Substitutions in a nanobody against a PemK/MazF family toxin

The target was a type II toxin-antitoxin system PemK/MazF family toxin from a Chloroflexota bacterium, possibly a single domain of it.

Target sequence: MMNGWLSGHLCLTFVRRGNSNVVGDLVLAPLPFTDLSELKVRPVVVVADVGMRDWIVCQITSRWPERMLRIQIADSDLHNGNIRVISYARPDRIFTLNERVFRRTLGRLTDAKRDEILAAVRNLF

Starting nanobody, numbered sequentially rather than by an antibody scheme: QVQLQESGGGLVQAGGSLRLSCAVSGITVSILNMYWYRQAPGKQRELVAIILLDGDTDYADSAKGRFTISRDNTKNTVYLQMDNLKPEDTAVYYCNAKFLISSYWGQGTQVTVSS

Predicted structure:
């Protein structure tokens, strides 16, 4: 499922990142499996700057049950880049990462979708 | 309780070497992403080296080729081997562990490189 993000379509839709991240960036980053045994490169949304080039990120997945907490991301939700696989942000799956581990920039969310995801993360607390 | 304790700092001549240690308690180091940061007086704390839980490593440009991060799971300890030290490497060095959203810091160890 996440393998579709790393396939040839991702290579064709990659947007090269500049020197800085902003909240709302869509990037590839290594995240642990739920059992914490391995890392897998997955798309994430950057959701908070926590200093020293550390960021809180929110996991994106291509499959999650409709009744669970999820926020759909479509091509129209990006300023740039392209998502050809149905994609969902999981506001309950957040991690602190240093930007050095980010692999590739995929794009940047529109303000409306960014704010929707930020609100959902905020509402968990 | 997760605790990180750095050691191995000190005074060294330029061109010399030091090995820093970060002893981890309260959690198994093998499930953590581990980092070394440093902070010189009057400067922002900056990343030096990364070892991810799968063993993949990365380094700041200023450290590449001179510093090596490693992990010993049997001692629950992370190391920073620093070779060919320069006066600009003078700083307090901090060990950092990231686990999910959480970030844990040691108290730091002073490294001073004299010319």
């Amino acid at each position: 499922m996440m393998n579709g993000w790393l396939s040839g379509h991702l290579c064709l839709t990659f947007v090269r990142r500049g020197n800085s991240n902003v909240v709302g960036d869509l990037v590839l980053a290594p995240l642990p499996f739920t059992d914490l045994s391995e890392l897998k490169v997955r798309p994430v949304v950057v959701v908070a700057d926590v200093g020293m080039r550390d960021w809180i990120v929110c996991q994106i997945t291509s499959r999650w049950p409709e009744r669970m907490l999820r926020i759909q991301i479509a091509d129209s939700d990006l300023h740039n880049g392209n998502i050809r696989v149905i994609s969902y942000a999981r506001p309950d799956r957040i991690f602190t990462l240093n930007e050095r581990v980010f692999r590739r920039t995929l794009g940047r969310l529109t303000d409306a979708k960014r704010d929707e995801i930020l609100a959902a993360v905020r509402n968990l607390f | 309780q997760v605790q990180l304790q750095e050691s191995g700092g000190g005074l060294v001549q330029a061109g010399g070497s030091l090995r820093l240690s970060c002893a981890v308690s309260g959690i198994t180091v093998s499930i953590l992403n581990m980092y070394w940061y440093r902070q010189a007086p009057g400067k922002q704390r900056e990343l030096v080296a990364i070892i991810l839980l799968d063993g993949d490593t990365d380094y700041a440009d200023s450290a590449k080729g001179r510093f090596t991060i490693s992990r010993d799971n049997t001692k629950n300890t992370v190391y920073l081997q620093m070779d060919n030290l320069k006066p600009e490497d003078t700083a307090v060095y901090y060990c950092n562990a990231k686990f999910l959203i959480s970030s844990y810091w040691g108290q730091g160890t002073q490294v001073t490189v004299s010319s």

Every structure and binding change described here was predicted by computation, not observed in an experiment.

1. The first variant carried Asp54→Val in the binder's CDR2, and predicted binding fell far below that of the starting design. The aspartate had rested against target Leu39, whereas the variant could not be placed reliably. Valine might seem a natural neighbor for leucine, so the contact alone did not explain the loss.

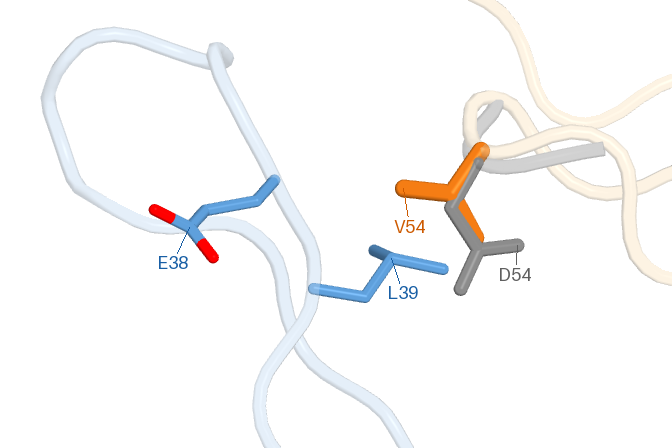
Asp54→Val near target Glu38 and Leu39, with the old side chain in gray, the new one in orange and target residues in blue. These views use one predicted model apiece and draw its polar contacts as dashes; the text counts only contacts that most of the models share.

2. Leu52→Val and Asp54→Glu came together in CDR2, and the modelled interface deteriorated sharply. Both original residues had touched target Leu39, and no dependable arrangement emerged for their replacements. Shortening one side chain while lengthening the other may have spoiled the fit, though their effects could not be separated.

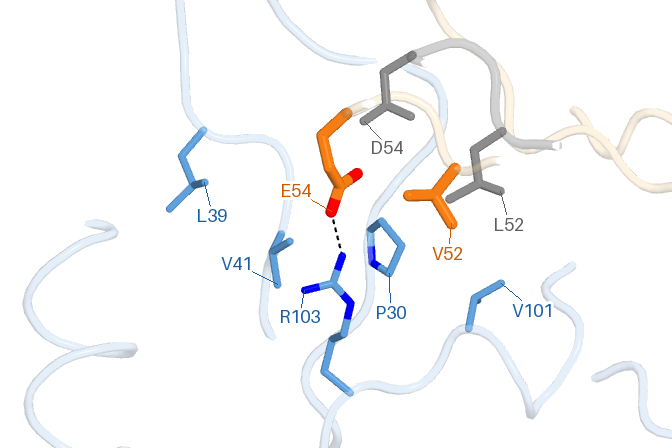
Leu52→Val and Asp54→Glu, with target Pro30, Leu39, Val41, Val101 and Arg103.

3. With Leu52→Gly alone, predicted binding was greatly reduced. Glycine removed the side chain that had met target Leu39, and the binder's position became uncertain. Lost hydrophobic contact and a looser CDR2 were both plausible causes.

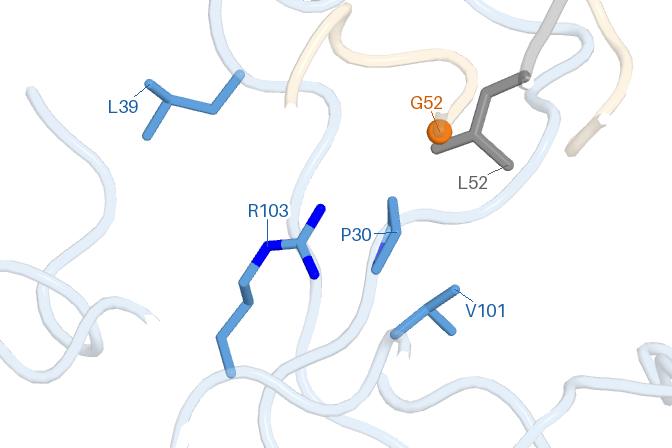
Leu52→Gly, with target Pro30, Leu39, Val101 and Arg103.

4. In CDR3, Phe99→Glu brought a large drop in predicted binding. The aromatic ring had lain against Leu36 in a target loop. The new contacts could not be established, but a charged carboxylate would probably cover that leucine poorly.

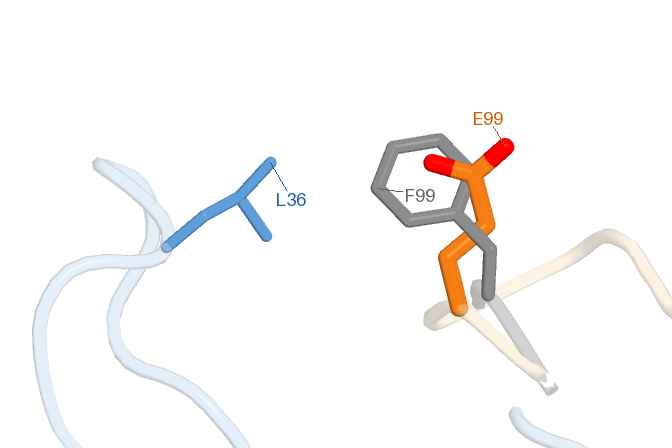
Phe99→Glu laid onto the earlier design's pose, beside target Leu36.

5. Ile50→Glu, in CDR2, made the modelled interface much worse. Isoleucine had nestled against Arg100 and Val101 in a target helix. Glutamate could in principle pair with the arginine, yet no convincing complex emerged, suggesting that this spot needed nonpolar contact more than another charge.

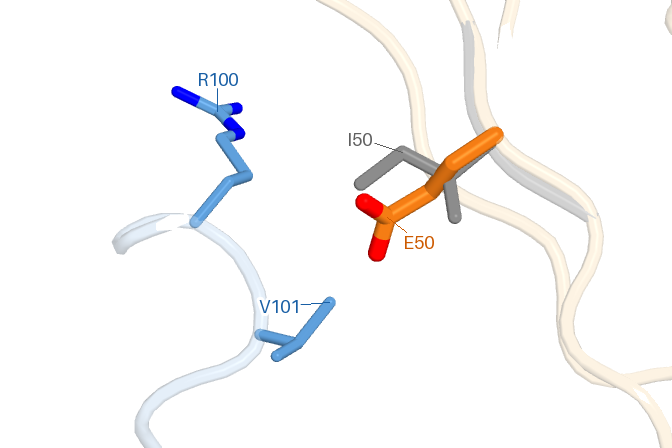
Ile50→Glu laid onto the earlier design's pose, with target Arg100 and Val101.

6. The next variant combined Phe99→Val and Ile101→Asp in CDR3, and predicted binding fell steeply. Binder Phe99 had covered target Leu36, while Ile101 had touched target Ile56 and Ile94 and made a backbone hydrogen bond to Thr96. The variant's placement was unresolved. Either shrinking the first residue or putting a charge among the isoleucines could have been responsible.

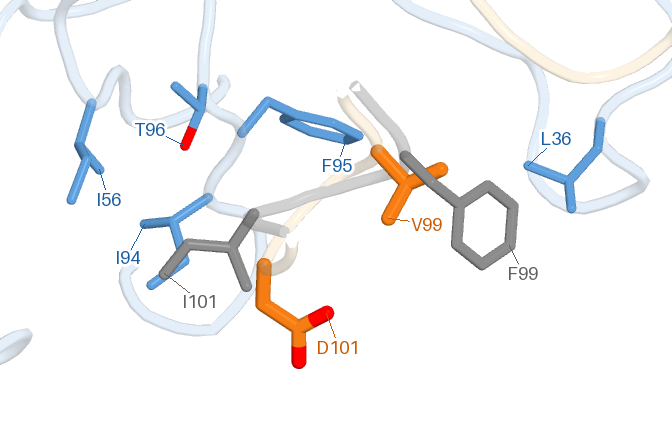
Phe99→Val and Ile101→Asp laid onto the earlier design's pose, with target Leu36, Ile56, Ile94, Phe95 and Thr96.

7. Back in CDR2, Leu53→Gly strongly reduced predicted binding. The leucine had leaned on target Glu38 and Leu39, and without it the binder had no well-defined position. As at position 52, side-chain bulk against this part of the target appeared to matter.

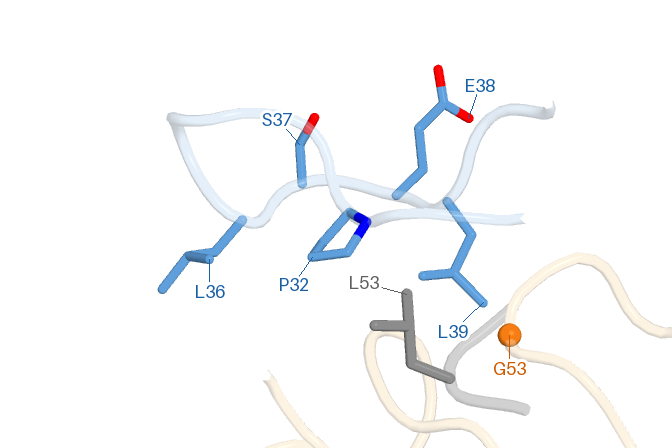
Leu53→Gly, with target Pro32, Leu36, Ser37, Glu38 and Leu39.

8. With Ile31→Arg in CDR1, the modelled interface deteriorated severely. Isoleucine had contacted target Leu36, but the arginine's partners could not be assigned with confidence. Together with Phe99→Glu, this suggested that Leu36 favored hydrophobic neighbors over charges of either sign.

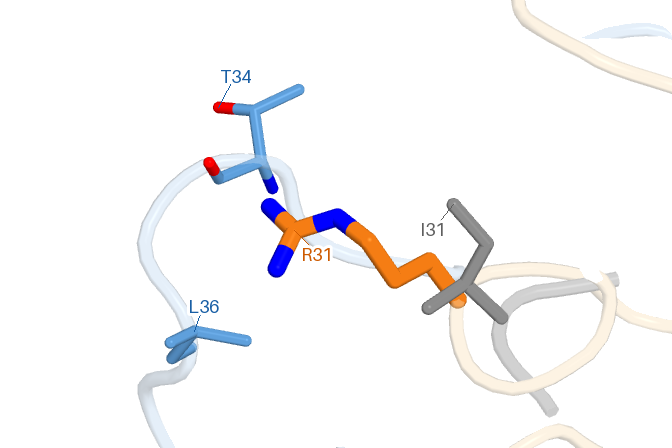
Ile31→Arg beside target Thr34 and Leu36.

9. Leu52→Arg in CDR2 left predicted binding far weaker. A compact hydrophobic partner for target Leu39 became long and charged, and the resulting complex was uncertain. Since glycine had also fared badly here, both size and nonpolar character probably counted. The starting nanobody remained the best design so far.

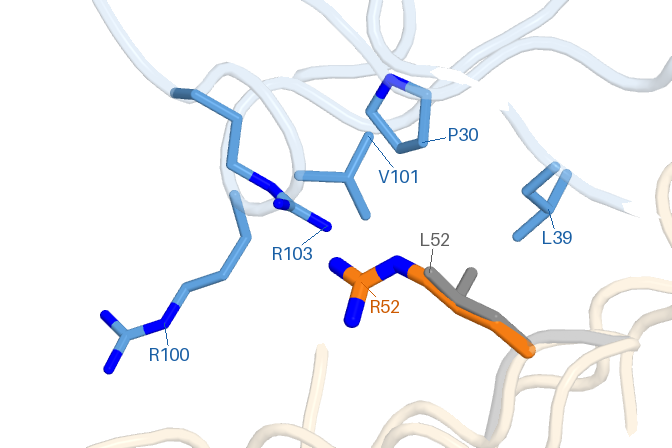
Leu52→Arg laid onto the earlier design's pose, with target Pro30, Leu39, Arg100, Val101 and Arg103.

10. With Asn33→Tyr in CDR1, predicted binding improved. Asparagine had only grazed target Leu39, whereas tyrosine lay against target Pro32 and Leu97 and hydrogen-bonded to the backbone of Pro30. Its ring probably filled unused space while carrying the hydroxyl to a polar partner. Elsewhere, binder Tyr35 gained a hydrogen bond to the backbone of target Asn98, binder Leu47 met that same residue, and binder Leu53 lost touch with target Glu38. This became the best design so far.

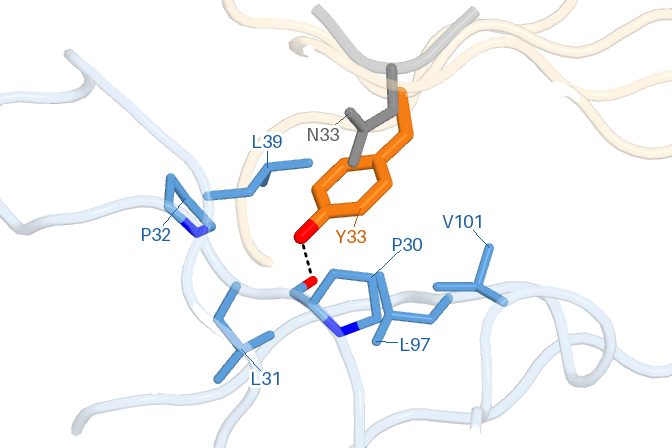
Asn33→Tyr, with target Pro30, Leu31, Pro32, Leu39, Leu97 and Val101.

11. Added to the Tyr33 design, Lys98→Met in CDR3 greatly reduced predicted binding. Lysine had lain against target Asp54 and Thr96, forming a salt bridge with the aspartate. The variant could not be positioned reliably, perhaps because methionine offered a similar shape but no polar partner for that carboxylate.

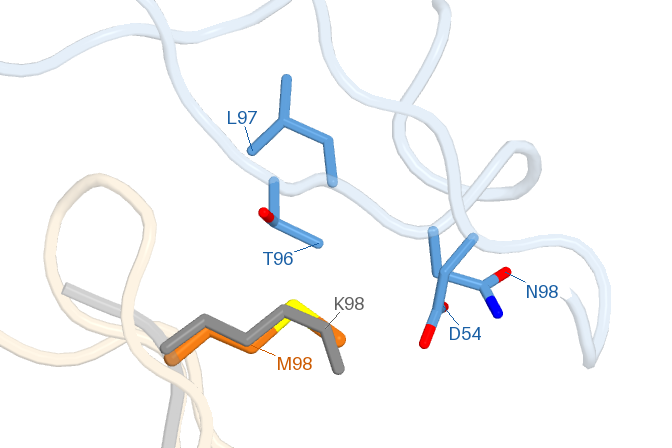
Lys98→Met, with target Asp54, Thr96, Leu97 and Asn98.

12. Asp56→Glu in CDR2 was paired with Leu100→Gly in CDR3, and the modelled interface improved. The longer acid preserved the salt bridge to target Arg103. Glycine gave up leucine's contact with target Phe95 but retained the backbone-to-backbone hydrogen bond with Thr96. These contacts did not explain the gain, and neither substitution could be credited alone. Both joined Tyr33 in the best design so far.

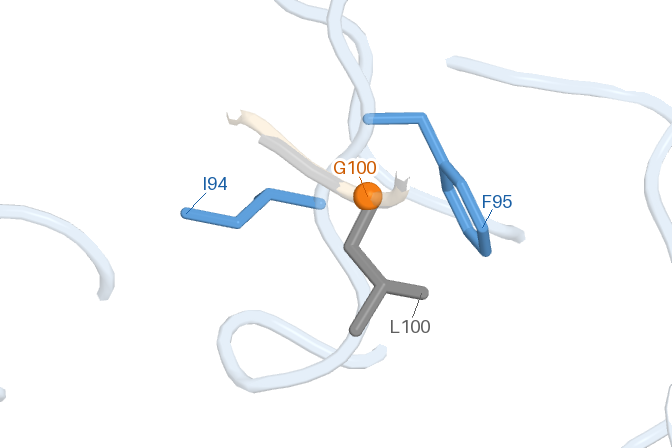
Leu100→Gly beside target Ile94 and Phe95.

13. Lys98→Met was then made on this updated design, and predicted binding dropped sharply. This time the contacts could be read: methionine touched target Asp54, Thr96 and Leu97, just as lysine had, but the salt bridge was gone. Binder Leu47 also lost contact with target Asn98, and binder Asp61 lost its salt bridge to target Arg100. Filling the space was apparently not enough.

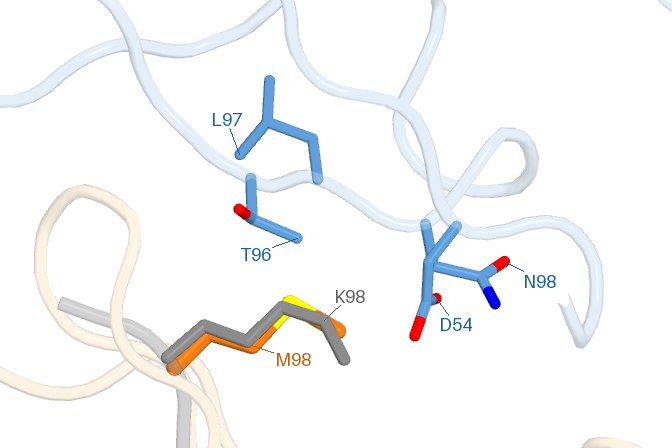
Lys98→Met in the updated design, with target Asp54, Thr96, Leu97 and Asn98.

14. At the same position, Lys98→His improved predicted binding. Histidine replaced the salt bridge to target Asp54 with a hydrogen bond, added another to the backbone of Thr96, and stayed against Thr96 and Leu97. Binder Tyr37 exchanged its hydrogen bond to target Asp54 for contact with target Met52. The Leu47 and Asp61 contacts lost with methionine vanished here too, so the difference probably lay in hydrogen bonding at position 98, which both lysine and histidine could supply. His98 was carried forward.

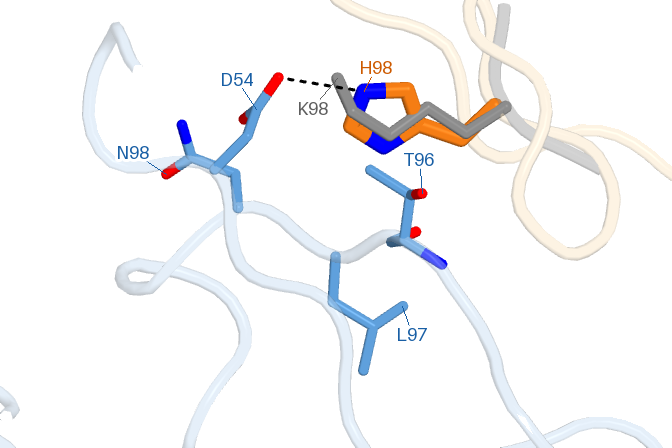
Lys98→His, with target Asp54, Thr96, Leu97 and Asn98.

15. Tyr59→Arg in CDR2 came with Ser102→Pro in CDR3, and the modelled interface deteriorated greatly. Tyr59 had made a backbone hydrogen bond to target Arg100, while Ser102 had just brushed target Thr96. No trustworthy arrangement emerged. Repulsion between the arginines or a proline-induced change in loop shape might have been responsible.

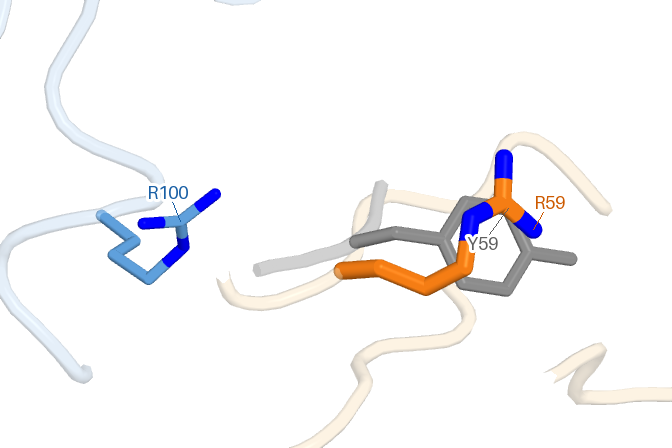
Tyr59→Arg beside target Arg100.

16. Combining Tyr35→Ser in CDR1 with Asp58→Glu in CDR2 reduced predicted binding by a wide margin. Tyr35 had touched target Asn98 and hydrogen-bonded to its backbone, and Asp58 had lain against target Arg100 in a salt bridge. The new geometry was uncertain. Serine may have been too short or glutamate too long, but neither was tested alone.

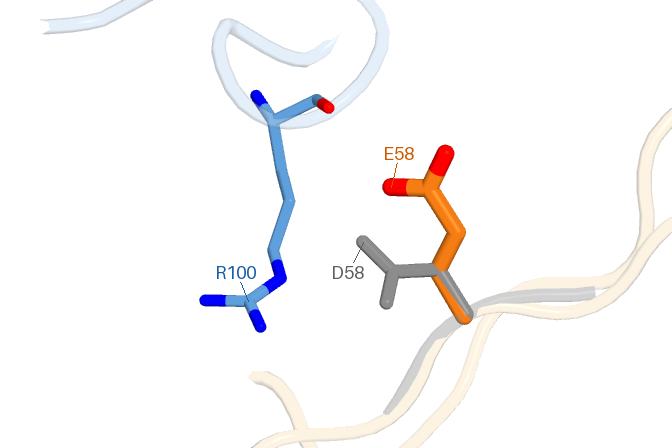
Asp58→Glu laid onto the earlier design's pose, beside target Arg100.

17. With Leu53→Met in CDR2, predicted binding was essentially unchanged. Methionine maintained the contact with target Leu39 and reached Pro32, while binder Tyr33 lost its own contact with that proline. One contact seemed simply to have replaced another, and the best design so far kept Leu53.

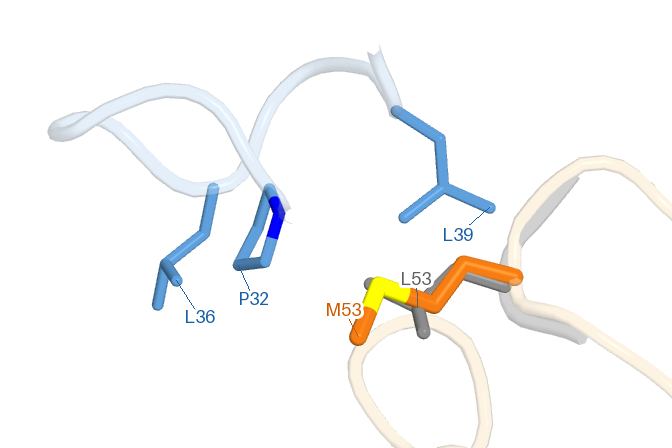
Leu53→Met, with target Pro32, Leu36 and Leu39.

The best design overall was variant 14, carrying Asn33→Tyr, Asp56→Glu, Lys98→His and Leu100→Gly. Its predicted binding was greatly improved over the start, and its interface was modelled with confidence.

Final sequence: QVQLQESGGGLVQAGGSLRLSCAVSGITVSILYMYWYRQAPGKQRELVAIILLDGETDYADSAKGRFTISRDNTKNTVYLQMDNLKPEDTAVYYCNAHFGISSYWGQGTQVTVSS

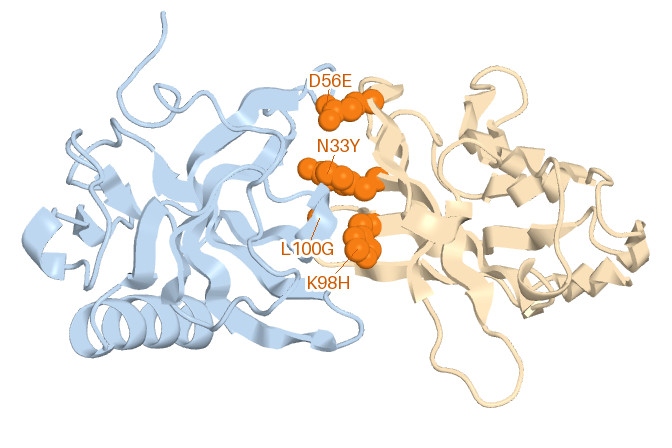
The whole final complex, with the target in pale blue, the binder in pale orange and the side chains that differ from the start as orange spheres.

Taken together, the predictions favored hydrophobic cover for target Leu36 and Leu39. Binder Ile31 met the former, as Phe99 did in the starting design, and Leu52 and Leu53 met the latter, with methionine tolerated at 53. Binder Ile50 similarly covered target Arg100 and Val101. At binder position 33, the predictions preferred tyrosine, which combined ring contacts with a hydrogen bond to the target backbone.

Along the target strand from Ile94 to Asn98, the favored binder had a hydrogen-bonding side chain at its own position 98, with histidine the best of those tried, also engaging target Asp54. Binder Gly100 and Ile101 made backbone hydrogen bonds to target Thr96, and Tyr35 and Tyr37 bonded to target Asn98. Acidic binder residues at 56 and 58 paired with target Arg103 and Arg100, respectively, while framework Tyr37, Arg45 and Trp105, which were never varied, surrounded target Met52.

The predictions argued against charges in place of the hydrophobic binder residues at 31, 50, 52 and 99, and against glycine at 52 or 53, valine at 54 and methionine at 98. They favored preserving the nonpolar contacts while giving the target's nearby polar groups suitable partners.